Biochemist: The target is an RNase H family protein from Lactobacillus delbrueckii.

Target sequence: MEMTAFLESLKKLEQLGLTQQTLLFVLNSQYVIKSVSDTKDGPAWMKSWKKRDWKTANGKPVANQELWQDIDRELDKFDSSKLKFAWLRSTVSDAGSDFVDSLLIKRMDE

Starting minibinder: QSYNAVIYWVKAKSLEELAEKLAPVLEKVDIEQSGDVFAIIVENEKDWEAVKKILESNGYEVEEEYVSQ

Predicted starting complex, target first:
Amino acid sequence: MEMTAFLESLKKLEQLGLTQQTLLFVLNSQYVIKSVSDTKDGPAWMKSWKKRDWKTANGKPVANQELWQDIDRELDKFDSSKLKFAWLRSTVSDAGSDFVDSLLIKRMDE
Amino acid sequence: QSYNAVIYWVKAKSLEELAEKLAPVLEKVDIEQSGDVFAIIVENEKDWEAVKKILESNGYEVEEEYVSQ
Repeated sequence: MEMTAFLESLKKLEQLGLTQQTLLFVLNSQYVIKSVSDTKDGPAWMKSWKKRDWKTANGKPVANQELWQDIDRELDKFDSSKLKFAWLRSTVSDAGSDFVDSLLIKRMDE
Repeated sequence: QSYNAVIYWVKAKSLEELAEKLAPVLEKVDIEQSGDVFAIIVENEKDWEAVKKILESNGYEVEEEYVSQ
């Protein structure tokens, strides 16, 4: 649900007119974060997938390509320089009622 | 059908070294890299244990992440 939850959040933010806001996404999935965002350890994997016809580092077709391509199309509507990502390890999170499908979004004051 | 995968996060010196150790299961995994950290993605649940055992038997410290669509 992590991938679908992220896609749906992007669609909702677009519907609310918030595509140009500074936004913090708090995710419990390093896989989603590494796929879509530059980190201190390297560029987003999606940048490489797009350059290499959606192949992984070991040359296989990227799984869930259609869903990732949908995410990529939604992300194109946003200012990528204003999107921030933080990882929250799920085993240490409290039972916060607003943390649905391992996704929390904070509008940063802009 | 719901999509379920496990990701095994490991540190390794290179993709080539990791792929060599994973040779028995290489067709069953996808590999991505971020610096010296590698994600080994196993989509078929029947293969999860075999891949994990190969990684552990080769001395990798494995962190698990489960992903669903």

Structural biologist: Every structure and binding effect here is computed, not measured.

Biochemist: The first step changes the binder's serine 34 to alanine and glutamate 65 to aspartate. Does it match, exceed or fall short of the starting design?

Structural biologist: It falls short in the prediction, with no reliable pose. Ser34 hydrogen-bonds to target Lys34, and Glu65 to target Ser29 and the backbone of Gln30 and Tyr31. Alanine lacks the hydroxyl and aspartate has less reach, so either could be responsible. The start remains the incumbent.

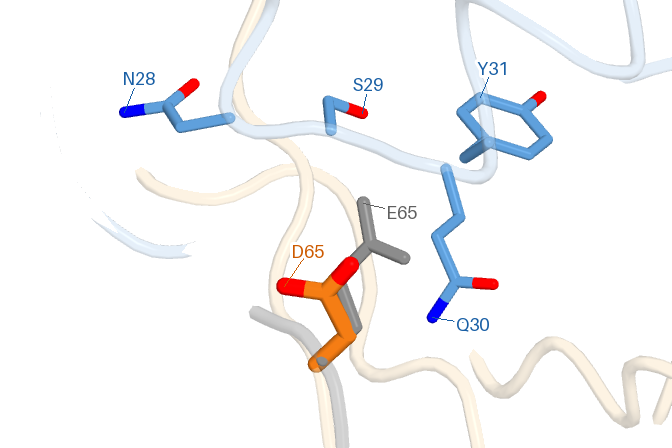
Glutamate 65 to aspartate near target Ser29, Gln30 and Tyr31, with the old side chain gray, the new orange and target residues blue. Only one of the repeated predictions is pictured each time, with dashes for its possible hydrogen bonds; a bond that most other predictions lack is treated as absent in the text.

Biochemist: Can I order alanine 39 to glycine without losing binding?

Structural biologist: No, predicted binding drops sharply, and the placement becomes uncertain. Ala39, on the binder's third strand, rests against target Trp45. Glycine removes that methyl group and may also loosen the strand.

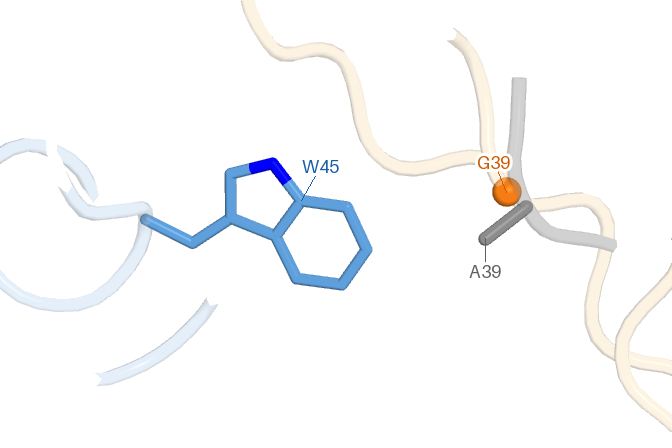
Alanine 39 to glycine beside target Trp45.

Biochemist: How does glutamate 63 to tyrosine, with glutamate 65 to histidine, fare?

Structural biologist: Far worse in the model, without a trustworthy pose. On the binder's fourth strand, Glu63 forms a salt bridge with target Arg89, while Glu65 bonds around target Ser29. Rings probably substitute poorly for these carboxylates, though I can't divide the blame.

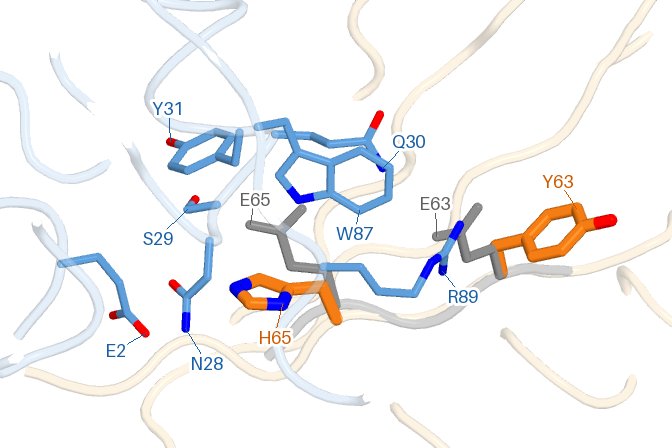
Glutamate 63 to tyrosine and glutamate 65 to histidine, overlaid on the earlier pose near target Ser29, Tyr31 and Arg89.

Biochemist: Does binding shift with aspartate 30 to asparagine?

Structural biologist: It is predicted to shift steeply downward, leaving no dependable pose. Binder Asp30 lies against target Thr56 and pairs with target Lys60. Asparagine is similar in size but neutral, which suggests the charge matters.

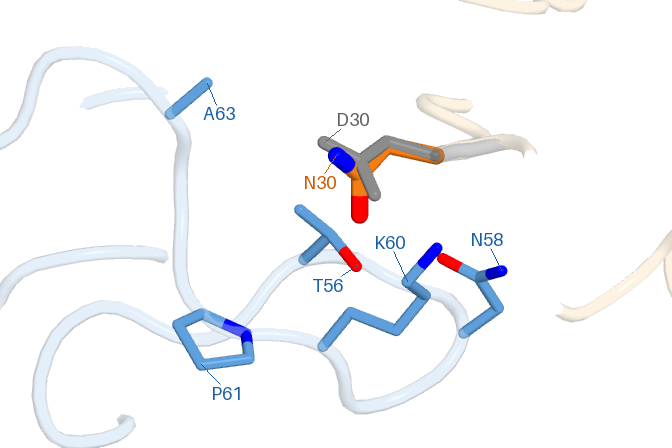
Aspartate 30 to asparagine, overlaid on the earlier pose near target Thr56 and Lys60.

Biochemist: What do glutamine 33 to leucine and serine 68 to alanine do?

Structural biologist: They erode predicted binding. Binder Leu33 keeps the backbone hydrogen bond to target Trp45. Ala68 touches target Met1 and still bonds to target Glu2, but the binder's tail, including Gln69, loses its hydrogen bonds to Met1. That looser attachment may explain the decline.

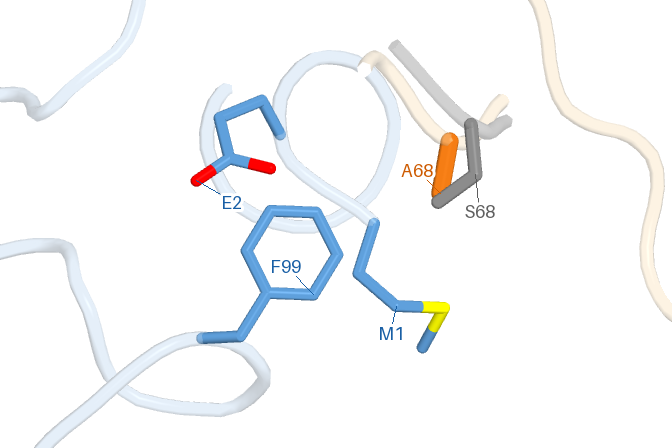
Serine 68 to alanine beside target Met1 and Glu2.

Biochemist: Do isoleucine 7 to valine and serine 34 to alanine together exceed the incumbent?

Structural biologist: They do in the prediction, and become the new incumbent. Binder Val7 still contacts target Tyr31, and Ala34 sits against target Lys34 without serine's hydrogen bond. Binder Glu65 now also leans on Tyr31, and Asp30 bonds to target Ala63's backbone. Neither edit earns sole credit, but the hydroxyl looks dispensable, casting suspicion on Asp65 in the first step.

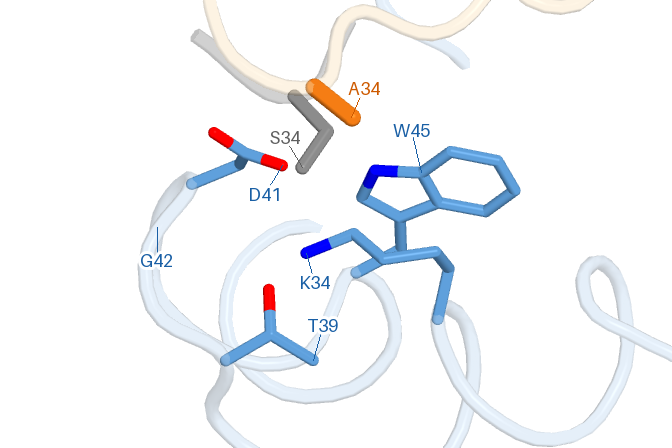
Serine 34 to alanine near target Lys34, Asp41 and Trp45.

Biochemist: Can I safely order glutamate 63 to threonine?

Structural biologist: No, binding is expected to drop. The salt bridge to target Arg89 disappears, and the short, neutral threonine finds no lasting partner. The incumbent keeps its glutamate.

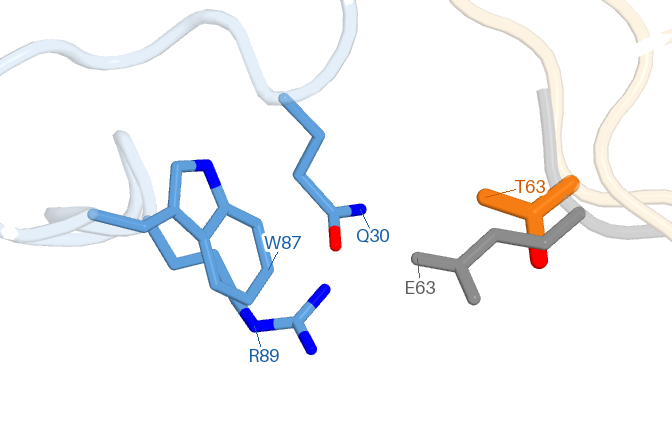
Glutamate 63 to threonine near target Gln30, Trp87 and Arg89.

Biochemist: How does glutamine 33 to isoleucine fare alongside serine 68 to histidine?

Structural biologist: Far worse by prediction, with no settled placement. Binder Gln33 meets target Trp45 through its backbone, and Ser68 nestles against target Met1 and Glu2. Histidine might crowd that spot, but isoleucine could also contribute.

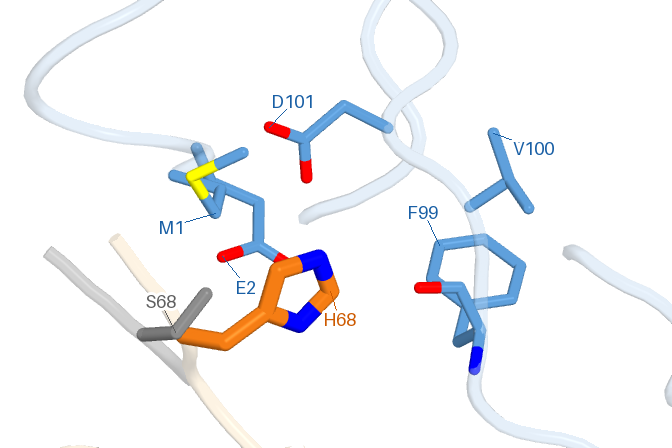
Serine 68 to histidine, overlaid on the earlier pose near target Met1 and Glu2.

Biochemist: Which way does binding move with glutamate 32 to alanine and alanine 34 to leucine?

Structural biologist: Far downward in the model, and the pose is unresolved. Binder Glu32 lies against target Trp45, Trp49 and Thr56, hydrogen-bonding to Trp49 and the Ala57 backbone. Alanine cannot make those bonds, and leucine may be too bulky beside target Lys34.

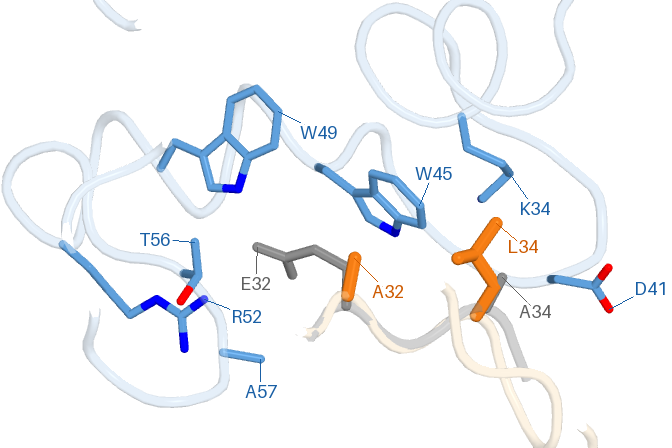
Glutamate 32 to alanine and alanine 34 to leucine, overlaid on the earlier pose near target Lys34, Trp45 and Trp49.

Biochemist: What does tyrosine 3 to phenylalanine do?

Structural biologist: It boosts predicted binding and is carried forward. Near the binder's N-terminus, Tyr3 only grazes target Asp98, whereas Phe3 settles against target Met3, Ala63 and Asn64. Losing the hydroxyl plausibly makes the ring easier to bury. Binder Glu32 also gains a salt bridge to target Arg52.

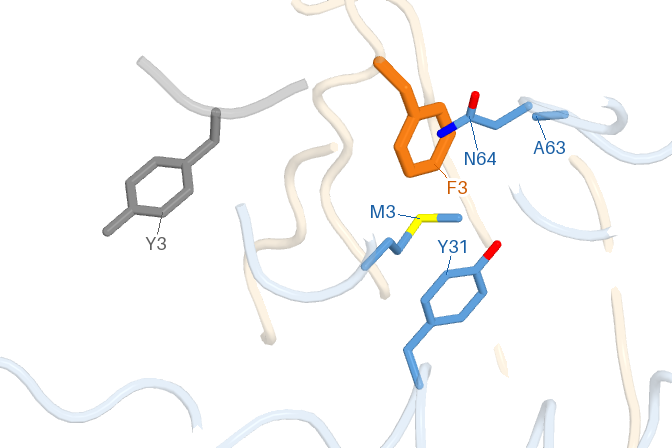
Tyrosine 3 to phenylalanine near target Met3, Ala63 and Asn64, with the old binder overlaid on the new pose.

Biochemist: Does valine 7 to proline retain the incumbent's binding?

Structural biologist: It falls far short in the prediction. Proline still touches target Tyr31, but the pose shifts, and binder Glu27 and Val29 lose backbone bonds to target Lys60 and Asn58, respectively. Proline lacks an amide hydrogen and probably distorts the first strand.

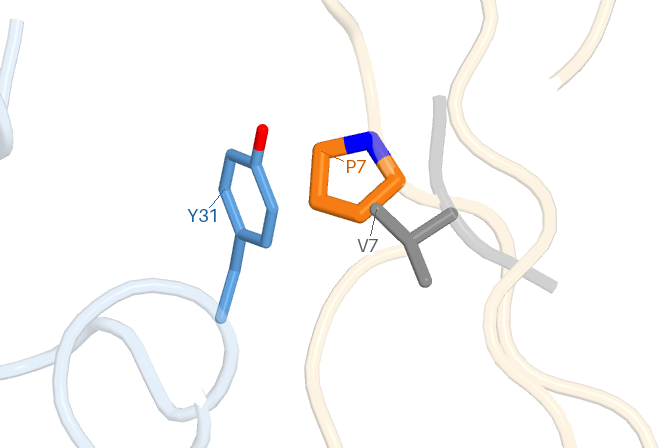
Valine 7 to proline beside target Tyr31.

Biochemist: Can I order tryptophan 9 to phenylalanine with valine 37 to glutamate?

Structural biologist: Not without a predicted loss. Binder Phe9 keeps target Gln30, Lys34 and Trp45 but no longer reaches Tyr31. Val37 has no steady contact; Glu37 gains a salt bridge to target Lys34 but approaches the like-charged Asp41. The smaller ring or the repulsion could outweigh that gain.

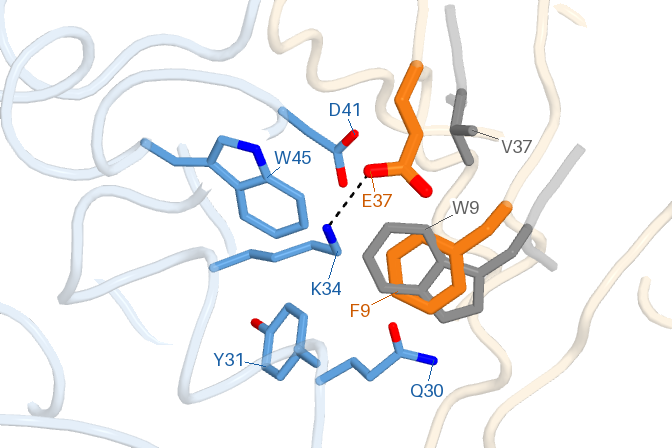
Tryptophan 9 to phenylalanine and valine 37 to glutamate near target Tyr31, Lys34, Asp41 and Trp45.

Biochemist: How does alanine 19 to methionine fare with glutamate 32 to asparagine?

Structural biologist: Far better in the model, so this becomes the incumbent. Position 19, in the binder's helix, makes no steady target contact before or after. Asn32 keeps target Trp45 and the Trp49 hydrogen bond but gives up Arg52, Thr56 and Ala57. Binder Asn4 and Gln69 gain bonds to target Asn64, and Leu26 to target Asn58, while Phe3 loses its packing. These trades don't readily explain so large a gain, and neither edit is isolated.

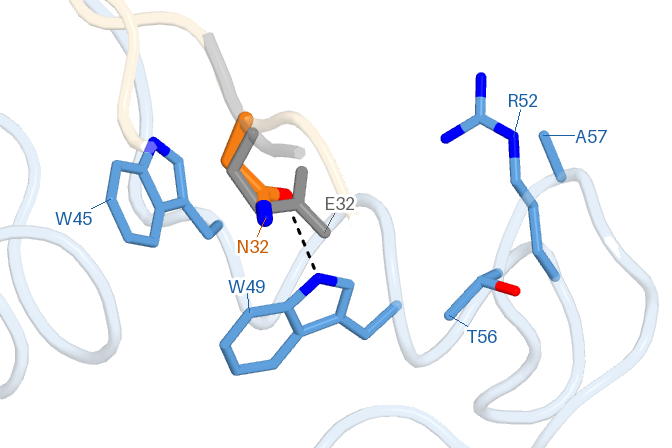
Glutamate 32 to asparagine near target Trp45, Trp49 and Arg52.

Biochemist: Does binding shift with asparagine 4 to glutamate and isoleucine 41 to glutamate?

Structural biologist: Steeply downward, by prediction. Binder position 4 loses its bond to target Asn64. Glu41 touches target Tyr31, as isoleucine does, and adds a hydrogen bond, but that may not repay burying a charge against the ring.

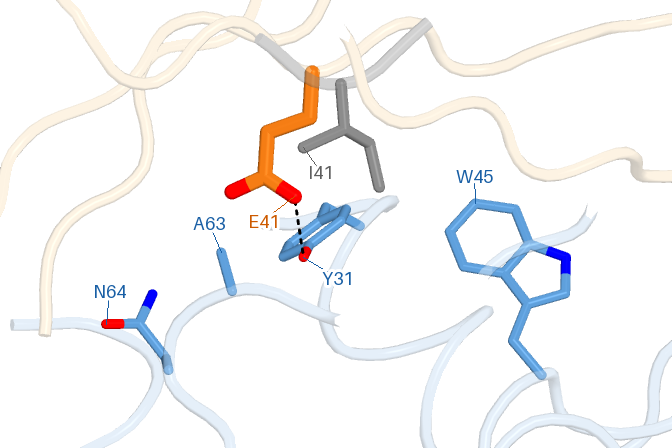
Isoleucine 41 to glutamate near target Tyr31 and Trp45.

Biochemist: What does asparagine 32 to serine do?

Structural biologist: It badly erodes predicted binding. Serine still touches target Trp45 but seems too short to bond to Trp49. The binder's Leu26 and Val29 also let go of target Asn58, and its Asn4 of target Asn64.

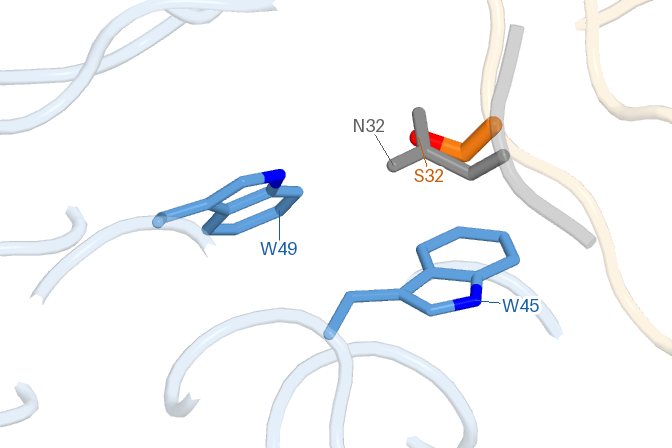
Asparagine 32 to serine beside target Trp45 and Trp49.

Biochemist: Does asparagine 32 to histidine match the incumbent?

Structural biologist: It falls far short in the model, with no credible pose. Histidine can hydrogen-bond, but its rigid ring may not fit where asparagine meets target Trp45 and Trp49.

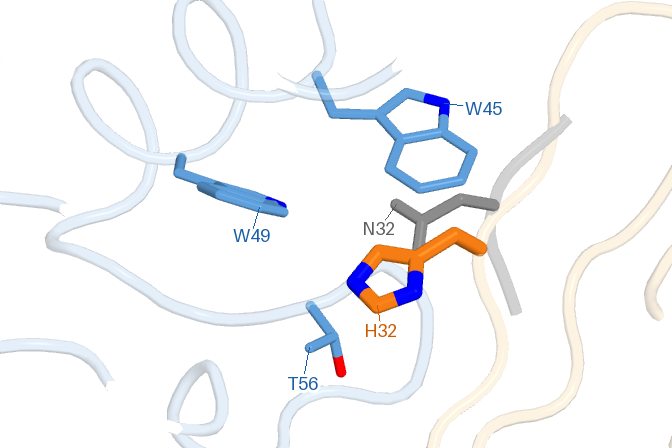
Asparagine 32 to histidine near target Trp45, Trp49 and Thr56.

Biochemist: Can I order tryptophan 9 to phenylalanine with asparagine 32 to glutamate?

Structural biologist: No, predicted binding drops. Binder Glu32 keeps the Trp49 bond and recovers target Arg52, Thr56 and Ala57, but Phe9 again misses target Tyr31. As in the earlier Phe9 variant, binder Gln33 loses its backbone bond to target Trp45. That makes phenylalanine suspect, though either edit could contribute.

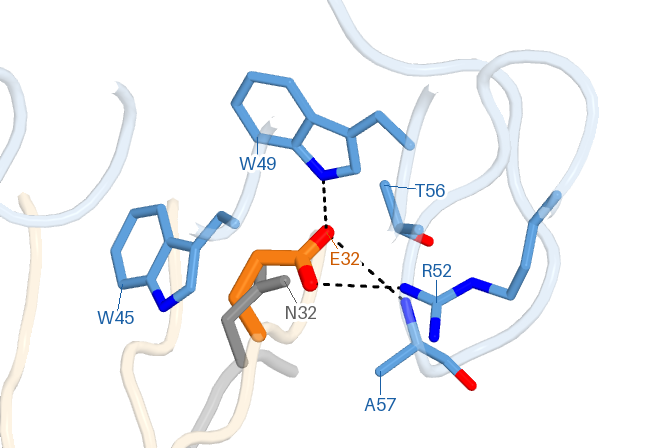
Asparagine 32 to glutamate near target Trp45, Trp49, Arg52 and Thr56.

Biochemist: Which design is best overall?

Structural biologist: The incumbent, with Phe3, Val7, Met19, Asn32 and Ala34. It has a confidently modelled interface and is predicted to bind far better than the start.

Final sequence: QSFNAVVYWVKAKSLEELMEKLAPVLEKVDINQAGDVFAIIVENEKDWEAVKKILESNGYEVEEEYVSQ

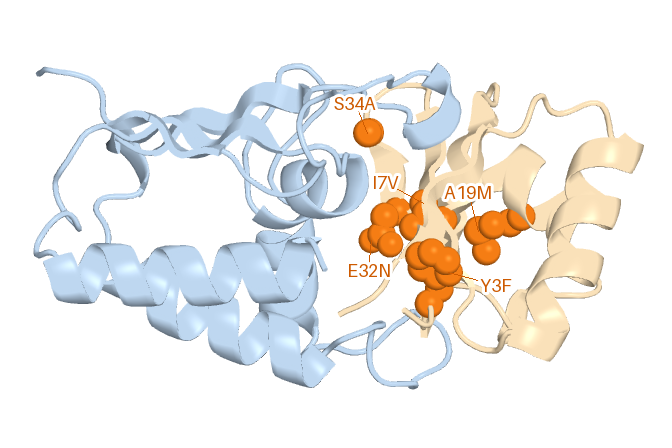
The final complex, with the target pale blue, the binder pale orange and side chains that differ from the start as orange spheres.

Biochemist: What does this target want from a binder?

Structural biologist: The predictions favor nonpolar cover for target Tyr31 and Trp45, supplied by binder Val7, Trp9, Ala39, Ile41 and Val67. They favor acids at binder positions 30, 63 and 65, near target Lys60, Arg89 and Ser29, respectively, although the Lys60 salt bridge is absent from the final model. Position 32 seems to need a flexible polar side chain that bonds to target Trp49, with asparagine in the best design. Phenylalanine at 3, asparagine at 4, alanine at 34 and serine at 68 are also worth keeping.

They disfavor proline at 7, glycine at 39, neutral replacements for Asp30 or Glu63, and serine or histidine at 32. Paired edits also caution, less firmly, against shrinking Trp9, replacing Glu65, putting a charge at 41, or adding bulk at 34 or 68.